Shaping a nanobody against THO complex subunit 6

The target is THO complex subunit 6 (THO6) from Arabidopsis thaliana.

Target sequence: MYGDATNWNEDEYRESILKEREIETRTVFRTAWAPPARISNPDAFVVASSDGTLAFHSLNSLVSQSASFGYSKGQDVMVAEPERVVRAHEGPAYDVKFYGEDEDALLLSCGDDGRVRGWKWREFAESDVSLHLKENHLKPLLELINPQHKGPWGALSPMPEINAMSVDPQSGSVFTAAGDSCAYCWDVESGKIKMTFKGHSDYLHTVVSRSSASQILTGSEDGTARIWDCKTGKCVKVIGSQDKKSRLRVSSMALDGSESWLVCGQGKNLALWNLPASECVQTIPIPAHVQDVMFDEKQILTVGAEPLLRRFDLNGALLSQIHCAPCSVFSISLHPAGVVAVGGYGGIVDVISQFGSHLCTFRSSSL

Starting nanobody, numbered sequentially and not by an antibody scheme: DVQLVESGGGLVQAGGSLRLSCAASGFTFSSYAMYWGRQAPGKGREWVSGISYSGSSTYYASSVKGRFTISRDNAKNTLYLQMNNLKPEDTALYYCARWLSGTYPFDYWGQGTQVTVSS

Folding the sequences together gives this model.
């Protein structure tokens, strides 16, 4: 029953159904906890979605709203309004990172439109009375644009997408993993490419900086990970097989705090490498395709094409397994306090305490 | 098998208009950027226009910018080129082509459709 027939509006009803479907068909590709370092309790984080938006959420607000929300039967996931939302990209937003450690940090995003865009986190997170924007549109402070390549007939390639970013805090460089099979090092201040890392034979999924060695690591659809010298742009190591029979894309990579241990998500496996020894010391089978990995000290967190967050030690022993609300999970974000945000299909974000309890679960709405 | 079939060419007087179509089959059309190219008699191939897989970005050679409009209908697996204010130098065999990925350019193209612009 849709209320009083004299007040029924067919067009408004259709709009509400279409909006509901749009929210439910979105995917969260990345979450990120925001600075500043002063706050010991996690609160602010950003959600990058398949609709090209970045949405700021406050965990305290979400938890409070969820606790006071009157649930009915059949309602399974709260739709939450973000504190702030911007349209950062045409097409999906694939990654977000913070450049800097305090309130003056830049919020960086990259996406399918081949661009990195950046905002001052302070302005993004707050309504600055002196810079009021009437339509909640905030212009980016920074824009990095992938190069297009010349092909046959003089044609320019499509704009290559940017699938991932890494920030090197020592050098202040931003690294991008692109759909043109290259990685790039950017000088944020000038907006210029400082170095091009060319050698992969298919597009890149991931890039990780290794500051201690002035290196980056890239993972590709071509089934290899590569280690590059940032000073020369030369590939110094190829990890994995280029043989088509054993070709399994490298979808995600992470280094531990010592930068001696590398974990690669490759198909339905985690491959653990000791970099000084140049050896794969462990392969951990995963029931579903791996979509993100990270280190929590000497432990490995992973998510994939299943509704589970798994934790392993370096010996491959399963330490914990937590059910996640998204049926397929693309992002893990760990706060120093041990709180984890995961995001994936359905636009669903699930926030999990350091003890494994669910603090909140929601779909991020965008306007 | 991948197939690209162009149509809509013909004879037109200078200043006139034509709309070319390219019917695609044998692949997921919406996953690929698509391009129009042309080859005039006695000249090499040249690109004319390109469009991203979603249709959100379009590209034009300087010789046709402002006169030609590329579009696509992913539901119908069809690529279009609207050509306005045609000039005799636009006379060429026009063909559509698929851009495979990043640094891997055109892997398939059609037989082409002839456009002849009389003065």
């Amino acid at each position: 029953m849709y209320g009083d027939a004299t007040n029924w509006n067919e067009d408004e009803y259709r709009e509400s159904i279409l909006k509901e479907r749009e929210i439910e068909t979105r995917t969260v590709f990345r979450t990120a906890w925001a600075p500043p370092a002063r706050i010991s309790n996690p609160d602010a984080f950003v959600v990058a979605s398949s609709d090209g938006t970045l949405a700021f959420h406050s965990l305290n607000s979400l938890v409070s709203q969820s606790a006071s929300f009157g649930y009915s039967k059949g309602q399974d996931v709260m739709v939450a309004e973000p504190e702030r939302v911007v349209r950062a990209h045409e097409g999906p937003a694939y990654d977000v990172k913070f450049y800097g450690e305090d309130e003056d940090a830049l919020l960086l995003s990259c996406g399918d439109d081949g661009r990195v865009r950046g905002w001052k986190w302070r302005e993004f997170a707050e309504s600055d009375v002196s810079l009021h924007l009437k339509e909640n549109h905030l212009k980016p402070l920074l824009e990095l644009i992938n190069p297009q390549h010349k092909g046959p007939w003089g044609a320019l390639s499509p704009m290559p997408e940017i699938n991932a970013m890494s920030v090197d805090p020592q050098s202040g460089s931003v690294f991008t993993a692109a759909g043109d099979s290259c990685a790039y090092c950017w000088d944020v201040e000038s907006g210029k490419i400082k170095m091009t890392f060319k050698g992969h034979s298919d597009y890149l999924h991931t890039v990780v900086s290794r500051s201690s060695a002035s290196q980056i690591l890239t993972g590709s659809e071509d089934g290899t990970a590569r280690i590059w010298d940032c000073k020369t742009g030369k590939c110094v190591k190829v990890i994995g097989s280029q043989d088509k029979k054993s070709r399994l894309r490298v979808s995600s990579m992470a280094l531990d705090g010592s930068e001696s241990w590398l974990v690669c998500g490759q198909g339905k496996n985690l491959a653990l490498w000791n970099l000084p020894a140049s050896e794969c010391v462990q392969t951990i089978p995963i029931p579903a395709h791996v979509q993100d990995v990270m280190f929590d000290e000497k432990q490995i967190l992973t998510v994939g094409a299943e509704p589970l967050l798994r934790r392993f030690d370096l010996n491959g022993a399963l330490l914990s397994q937590i059910h996640c609300a998204p049926c397929s999970v693309f992002s893990i974000s760990l706060h120093p306090a041990g709180v984890v945000a995961v995001g994936g299909y359905g636009g669903i974000v699930d926030v999990i305490s350091q003890f494994g309890s669910h603090l909140c679960t929601f779909r991020s709405s965008s306007l | 098998d991948v197939q690209l079939v162009e149509s809509g060419g013909g004879l037109v007087q200078a200043g006139g208009s034509l709309r070319l179509s390219c019917a695609a089959s044998g692949f997921t059309f919406s996953s690929y950027a698509m391009y129009w190219g042309r080859q005039a008699p006695g000249k090499g191939r040249e690109w004319v226009s390109g469009i991203s897989y979603s249709g959100s970005s379009t590209y034009y050679a300087s010789s046709v910018k402002g006169r030609f409009t590329i579009s696509r209908d992913n539901a119908k697996n069809t690529l279009y080129l609207q050509m306005n204010n045609l000039k005799p130098e636009d006379t060429a065999l026009y063909y559509c082509a698929r851009w495979l990925s990043g640094t891997y350019p055109f892997d398939y193209w059609g037989q082409g459709t002839q456009v002849t612009v009389s003065s």

All structures and effects here are computed, not measured, with each effect drawn from a comparison of predicted complexes.

With Ala33Trp/Tyr59Ala included, the binder is predicted to slightly outbind the starting design. The mutations put a large aromatic ring into the first binding loop, CDR1, and take one out of CDR2. Neither design settles into a reliable position on the target, so contacts cannot explain the gain. This mutant becomes the baseline, the best design so far, on which further mutations are made.

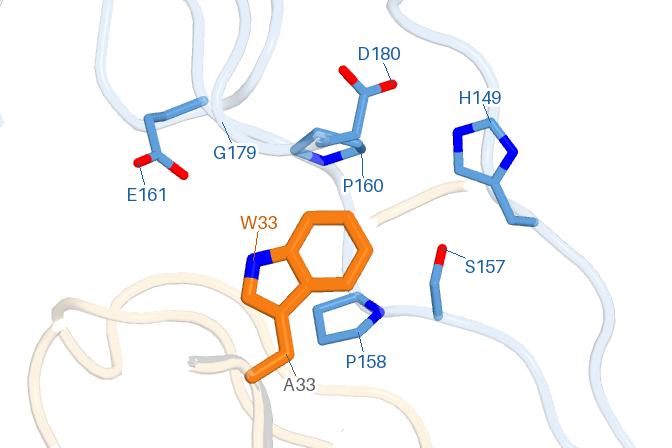
Ala33Trp with the old binder laid onto the new pose, showing the old side chain in gray, the new one in orange and target residues, including Ser157, Pro158 and Asp180, in blue. Only one of the repeated predictions is pictured each time, with dashes for its possible hydrogen bonds; a bond that most other predictions lack is treated as absent in the text.

Introducing Trp33Ala/Ser56Arg is expected to lower binding. The mutant gives up the tryptophan and gains a long, positive side chain in CDR2. Its placement is again uncertain, and either change could be responsible. The baseline stands.

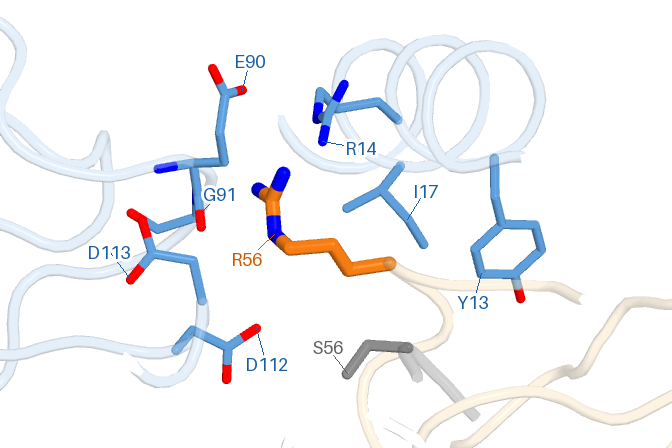
Ser56Arg, shown with target residues including Glu90, Asp112 and Asp113.

Next comes Trp33Ala/Arg98Lys, which is modelled as about as tight a binder as the baseline and is not kept. Lysine preserves the positive charge at the base of CDR3. Either the tryptophan adds little at this stage or the lysine offsets its removal, and no dependable structure distinguishes the two.

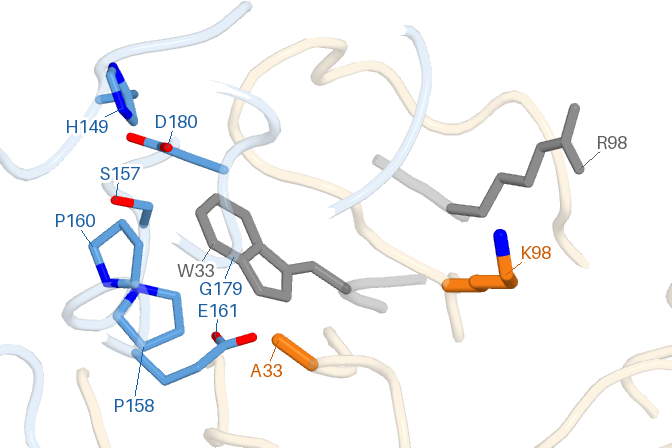
Trp33Ala/Arg98Lys, shown with target residues including His149, Pro158 and Asp180.

The Trp33Ala/Tyr104His mutant is predicted to associate less readily than the baseline and is dropped. Besides losing the tryptophan, it trades a CDR3 tyrosine for a smaller, more polar ring. Less aromatic surface may mean poorer packing, but the binding geometry is too uncertain to show this.

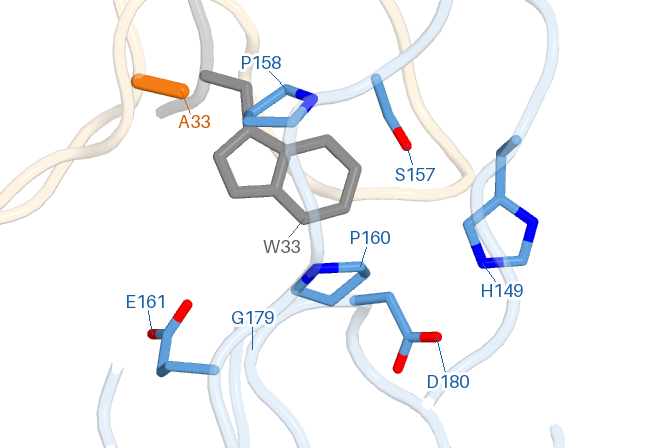
Trp33Ala, shown with target residues including Ser157, Pro158 and Pro160.

Should the binder carry Thr103Arg/Pro105Glu, its predicted affinity rises, and it now takes a defined position on the target. In CDR3, Arg103 has no lasting partner and Glu105 only grazes target Pro152. These contacts hardly explain the gain, which might instead come from a change in loop shape when the rigid proline is removed. Both mutations join the baseline.

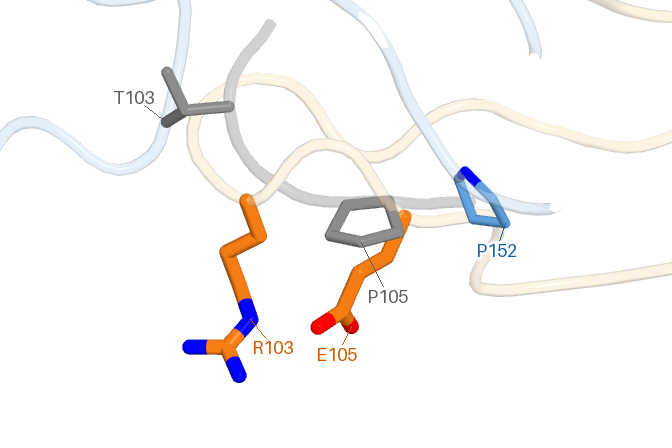
Thr103Arg/Pro105Glu and target Pro152, with the old binder laid onto the new pose.

With Ser31Arg/Trp33Ala, computed affinity decreases sharply. In the baseline, Ser31 of CDR1 only brushes target Tyr203, whereas Trp33 lies against target Ser157, Pro158, Pro160 and Asp180. The mutant has no reliable placement and is discarded. Proline rings stack well against aromatic faces, so the missing tryptophan is the likelier cause, although it is not tested alone.

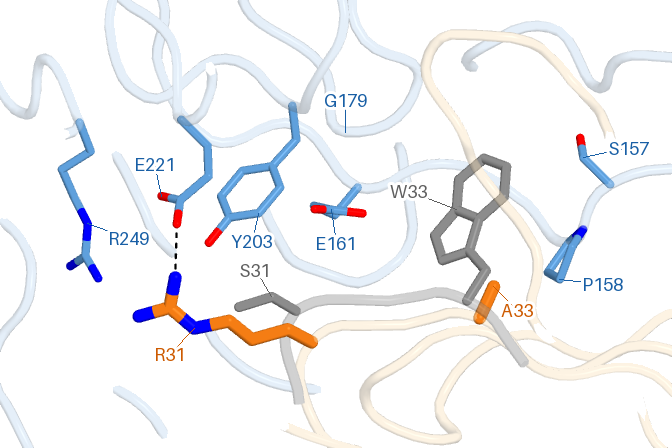
Ser31Arg/Trp33Ala, shown with target residues including Pro158, Tyr203 and Glu221.

With Ser31Arg/Ser57Arg/Ser101Gln included, the binder is predicted to fall slightly short of the baseline, which stays. Arg31 hydrogen-bonds to target Tyr203 and forms a salt bridge with Glu221, but sits near the like charge of target Arg249. In CDR2, Arg57 keeps the serine's bond to the backbone of target Met159 and also reaches Asp112 and Asp113. In CDR3, Gln101 keeps a bond to the backbone of target Gly179 but loses one to Ser181. Elsewhere the binder gains contacts with target Trp153 and sheds others with Leu156. The repulsion and lost contacts may together outweigh the additions.

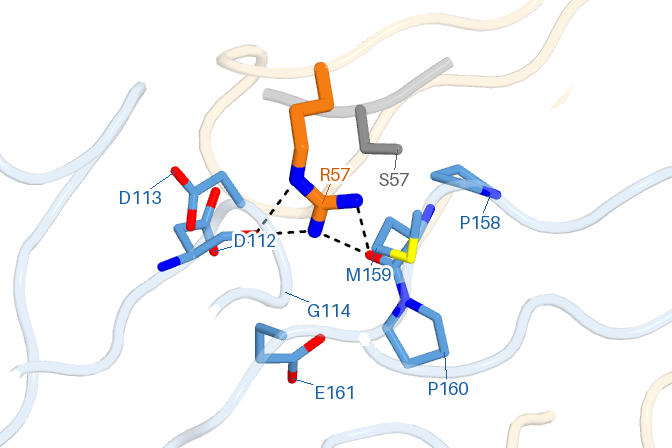
Ser57Arg, shown with target residues including Asp112, Asp113 and Met159.

Introducing Ser31Arg/Trp33Ala/Ala59Tyr is expected to lower binding, and the mutant is set aside. It removes Trp33 from the target patch around Pro158 and replaces Ala59, which rests on target Leu156. No dependable binding position remains. Still, the drop is smaller than for Ser31Arg/Trp33Ala alone, suggesting that Tyr59 partly compensates for the missing tryptophan.

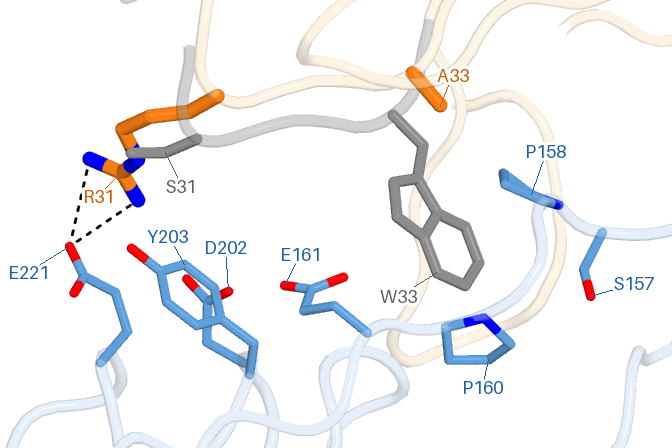
Ser31Arg/Trp33Ala, shown with target residues including Pro158, Asp202 and Glu221.

For Ser31Arg/Ser101Thr, the modelled result is a binder about as tight as the baseline. Arg31 forms a salt bridge with target Glu221, while Thr101 leans on target Asp180 in place of the serine's hydrogen bonds to Gly179 and Ser181. Binder Tyr35 gains contacts with target Leu156 and Ser157, but binder Tyr53 and Ser56 lose theirs with Tyr203 and Asp112, respectively. The exchanges appear to cancel, and the baseline is retained.

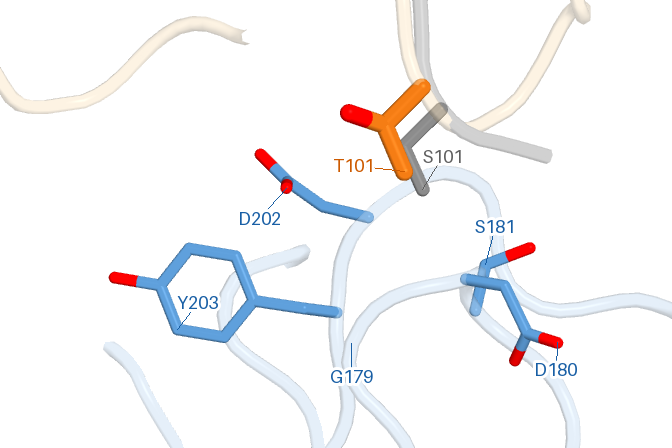
Ser101Thr, shown with target residues including Gly179, Asp180 and Ser181.

The Trp33His/Arg103Tyr mutant is predicted to associate far less readily and is rejected. Its position on the target becomes uncertain. Since Arg103 has no persistent contact to lose, histidine may simply be too small and polar to replace tryptophan against target Pro158 and Pro160. Harm from the new tyrosine cannot be excluded.

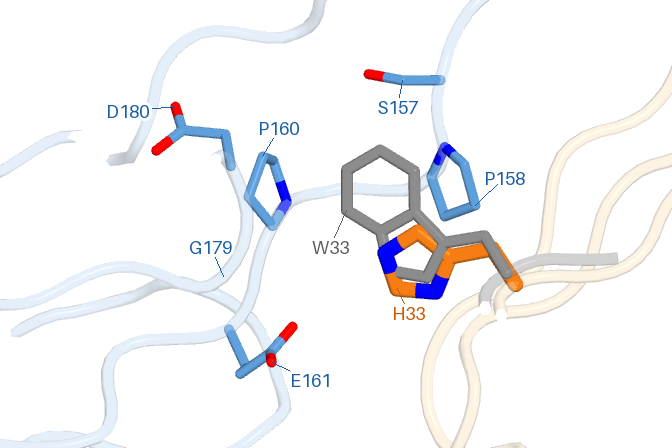
Trp33His, shown with target residues including Ser157, Pro158 and Pro160.

Should the binder carry Ser31Arg/Leu100Lys, its predicted affinity rises slightly. Arg31 finds no stable partner in this model, and neither leucine nor lysine at CDR3 position 100 holds the target. Neighbouring Trp99 does gain packing against target Ser157. Extra positive charge may suit a site rich in acidic residues, but direct contacts leave the gain largely unexplained. Both mutations are carried forward.

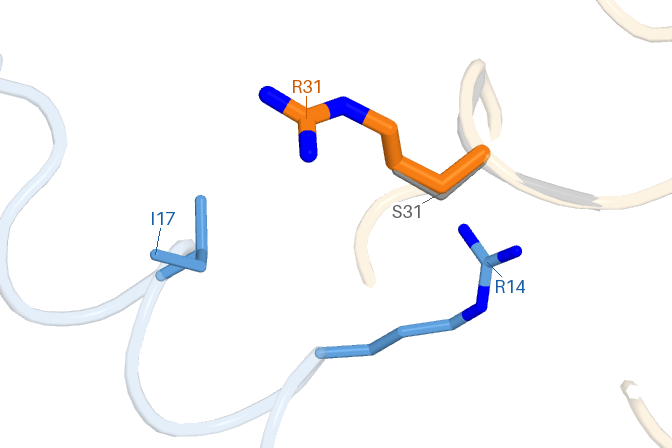
Ser31Arg and target Arg14 and Ile17, with the old binder laid onto the new pose.

With Trp33Ala/Ser57Arg/Ala59Tyr/Ser101Thr/Arg103Asp, computed affinity increases slightly, and the binder shifts on the target. Where Trp33 covers target Pro158 and Met159, Ala33 meets only Pro158. However, Tyr59 replaces the alanine's faint contact with target Leu156 by lying against Pro158 and hydrogen-bonding to the Met159 backbone. It plausibly takes over the tryptophan's role, in keeping with its earlier partial compensation.

In the same mutant, Arg57 exchanges the serine's hydrogen bond to target Arg115 for a salt bridge with Glu90 and packing against Asp113, a good charge match. Thr101 meets target Asp180, while Asp103, like the arginine before it, has no steady partner. Binder Tyr53 gains a bond to target Tyr94, and framework Trp109 reaches target Trp153. No single mutation can be credited, and all five enter the baseline.

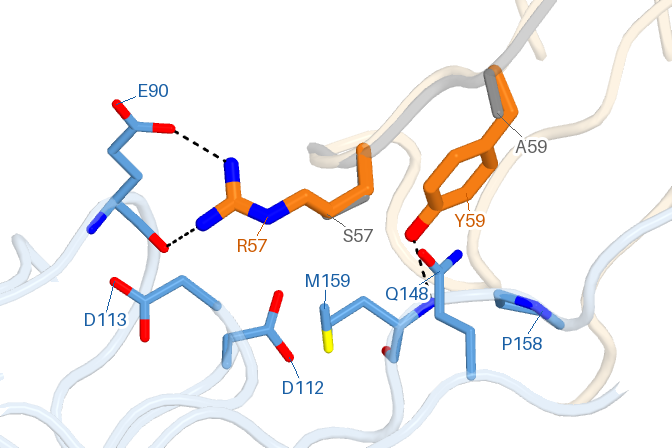
Ser57Arg/Ala59Tyr and target residues including Glu90, Asp113, Pro158 and Met159, with the old binder laid onto the new pose.

With Gly50Ser/Thr101Ser included, the binder is predicted to underperform the baseline, so neither mutation is kept. In CDR2, Ser50 bonds to the backbone of target Leu156 and touches Pro158, contacts the glycine lacks. Ser101 only skims the area around target Asp180, where threonine packs. Meanwhile binder Trp47, Trp99 and Trp109 lose contacts with target Gly154, Pro158 and Trp153, respectively. The added side chain at position 50 may nudge this target loop away from the tryptophans, though the looser fit at 101 could also contribute.

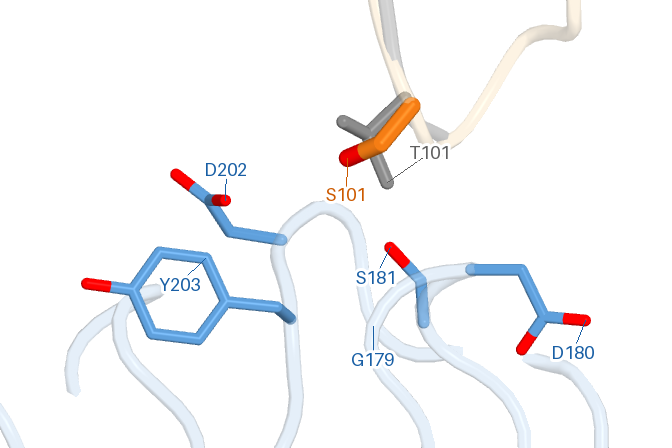
Thr101Ser, shown with target Gly179, Asp180, Ser181, Asp202 and Tyr203.

Introducing Thr28Asp/Ser54Lys/Thr101Gln is expected to leave binding about the same, and the baseline holds. Position 28 in CDR1 engages the target in neither form. In CDR2, Ser54 only grazes target Asp112, whereas Lys54 hydrogen-bonds to target Tyr94. Binder Tyr53 in turn gives up its bonds to Tyr94 and Asp112 for one to Glu161. Gln101 trades packing on target Asp180 for a bond to the Gly179 backbone. Even with added bonds to target Tyr203 and Lys198, the rearrangement seems to bring no net benefit.

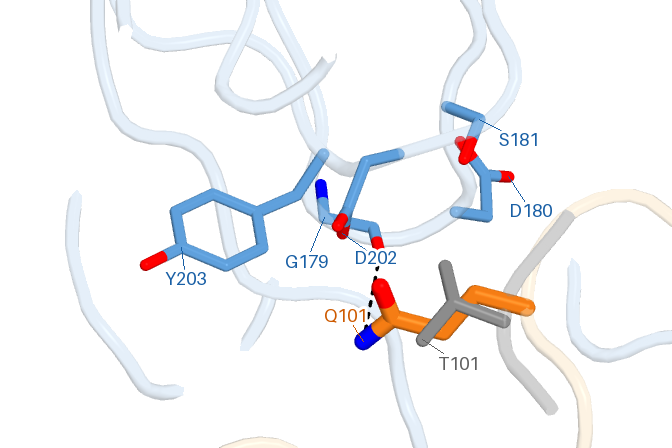
Thr101Gln, shown with target residues including Gly179, Asp180 and Tyr203.

Next is Ser30Glu/Ser54Lys/Thr101Ser, which is modelled as a slightly looser binder and is not adopted. Neither residue at CDR1 position 30 makes a lasting contact. Lys54 again bonds to target Tyr94 while binder Tyr53 loses its bonds to Tyr94 and Asp112, this time without replacement. Ser101 bonds to target Ser181 instead of resting on Asp180. Either loss could underlie the small decline.

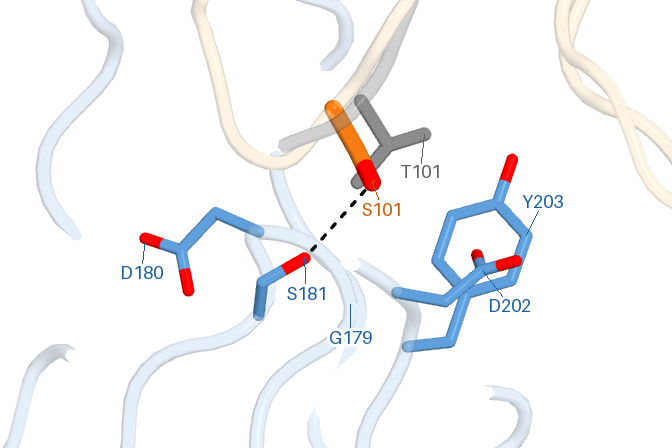
Thr101Ser, shown with target residues including Asp180, Ser181 and Asp202.

The Ser62Asp/Lys100Ser/Thr101Lys mutant is predicted to associate about as readily as the baseline, which remains in place. Framework position 62 and CDR3 position 100 have no steady partners before or after. Lys101 leaves target Asp180 to form a salt bridge with Asp202. That favourable pairing may be offset as binder Tyr53 loses its hydrogen bonds and Arg57 stops packing against target Asp113.

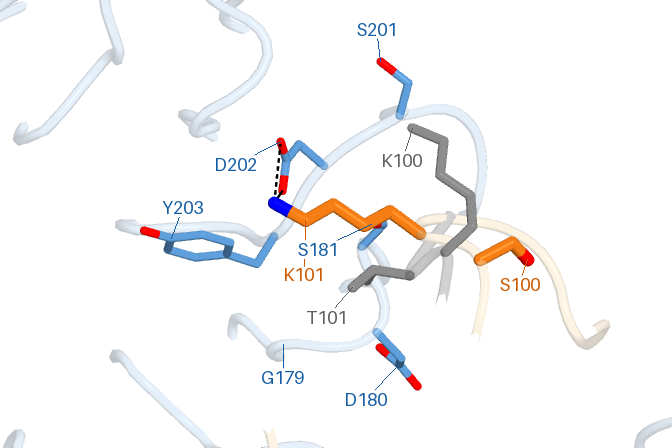
Lys100Ser/Thr101Lys, shown with target residues including Asp180, Ser201 and Asp202.

Should the binder carry Ser54Arg/Glu105Thr, its predicted affinity holds roughly steady. Arg54 reaches further than serine, forming salt bridges with target Asp112 and Glu161 and a hydrogen bond to Tyr94. Thr105 rests on target Pro152 as the glutamate does. Binder Tyr53 swaps target Tyr94 for new contacts with Glu161 and Tyr203, Ala33 parts from target Pro158, and Trp47 loses its bond to target Gly154. Gains on the acidic patch seem to balance losses on the loop, and the mutant is not kept.

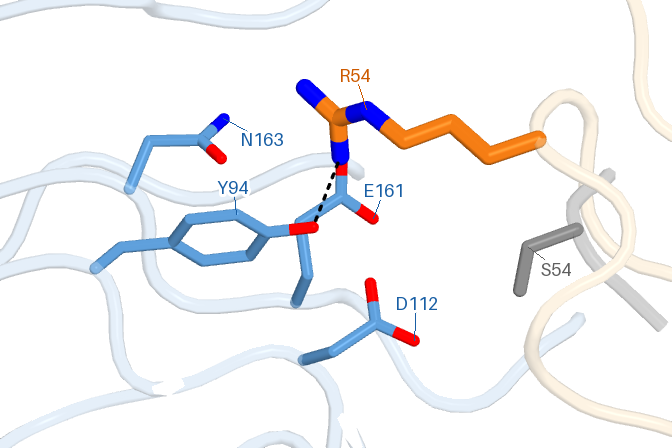
Ser54Arg, shown with target Tyr94, Asp112, Glu161 and Asn163.

The best design is therefore the baseline established by Trp33Ala/Ser57Arg/Ala59Tyr/Ser101Thr/Arg103Asp. Positions 33 and 59 have returned to their original residues, so it differs from the start by Ser31Arg/Ser57Arg/Leu100Lys/Ser101Thr/Thr103Asp/Pro105Glu. It is predicted to bind far better than the starting nanobody, although confidence in its modelled interface is only moderate.

Final sequence: DVQLVESGGGLVQAGGSLRLSCAASGFTFSRYAMYWGRQAPGKGREWVSGISYSGSRTYYASSVKGRFTISRDNAKNTLYLQMNNLKPEDTALYYCARWKTGDYEFDYWGQGTQVTVSS

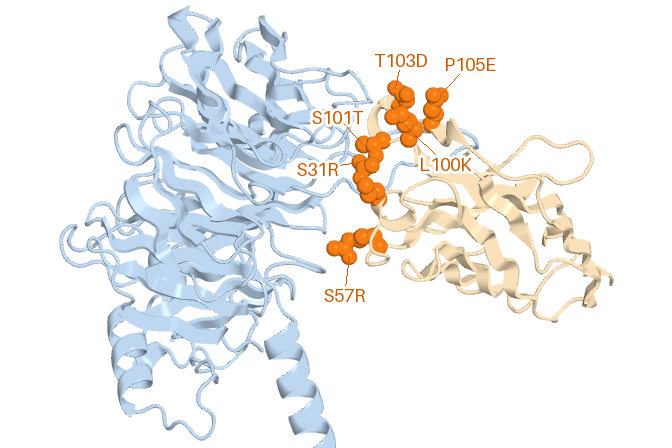
The whole final complex, with the target pale blue, the binder pale orange and the side chains that differ from the start as orange spheres.

The predictions favor a binder that surrounds the target loop from Gly151 to Met159 with aromatic side chains. Binder Trp47, Phe106 and Trp109, helped by Arg45 and Ala97, gather around target Trp153, while Tyr35, Tyr59 and Trp99 cover target Pro158. A large ring at binder position 33 or 59 appears valuable, with alanine at 33 faring best alongside Tyr59 and its accompanying mutations. Position 105, beside target Pro152, accepts glutamate or threonine.

Around this core, the models favor positive side chains facing the target's acids: Arg31 toward Asp202 and Glu221, and Arg57 toward Glu90 and Asp113, though neither is tested alone. Binder Tyr53 and Ser56 supply hydroxyl groups to target Asp112, and position 101 suits threonine against target Asp180, with glutamine or lysine tolerated. The predictions argue against removing Trp33 with nothing to replace its packing, and against pairing serine at 50 with serine at 101. They also show no advantage for long, basic residues at 54, whose new bonds come with the loss of existing ones.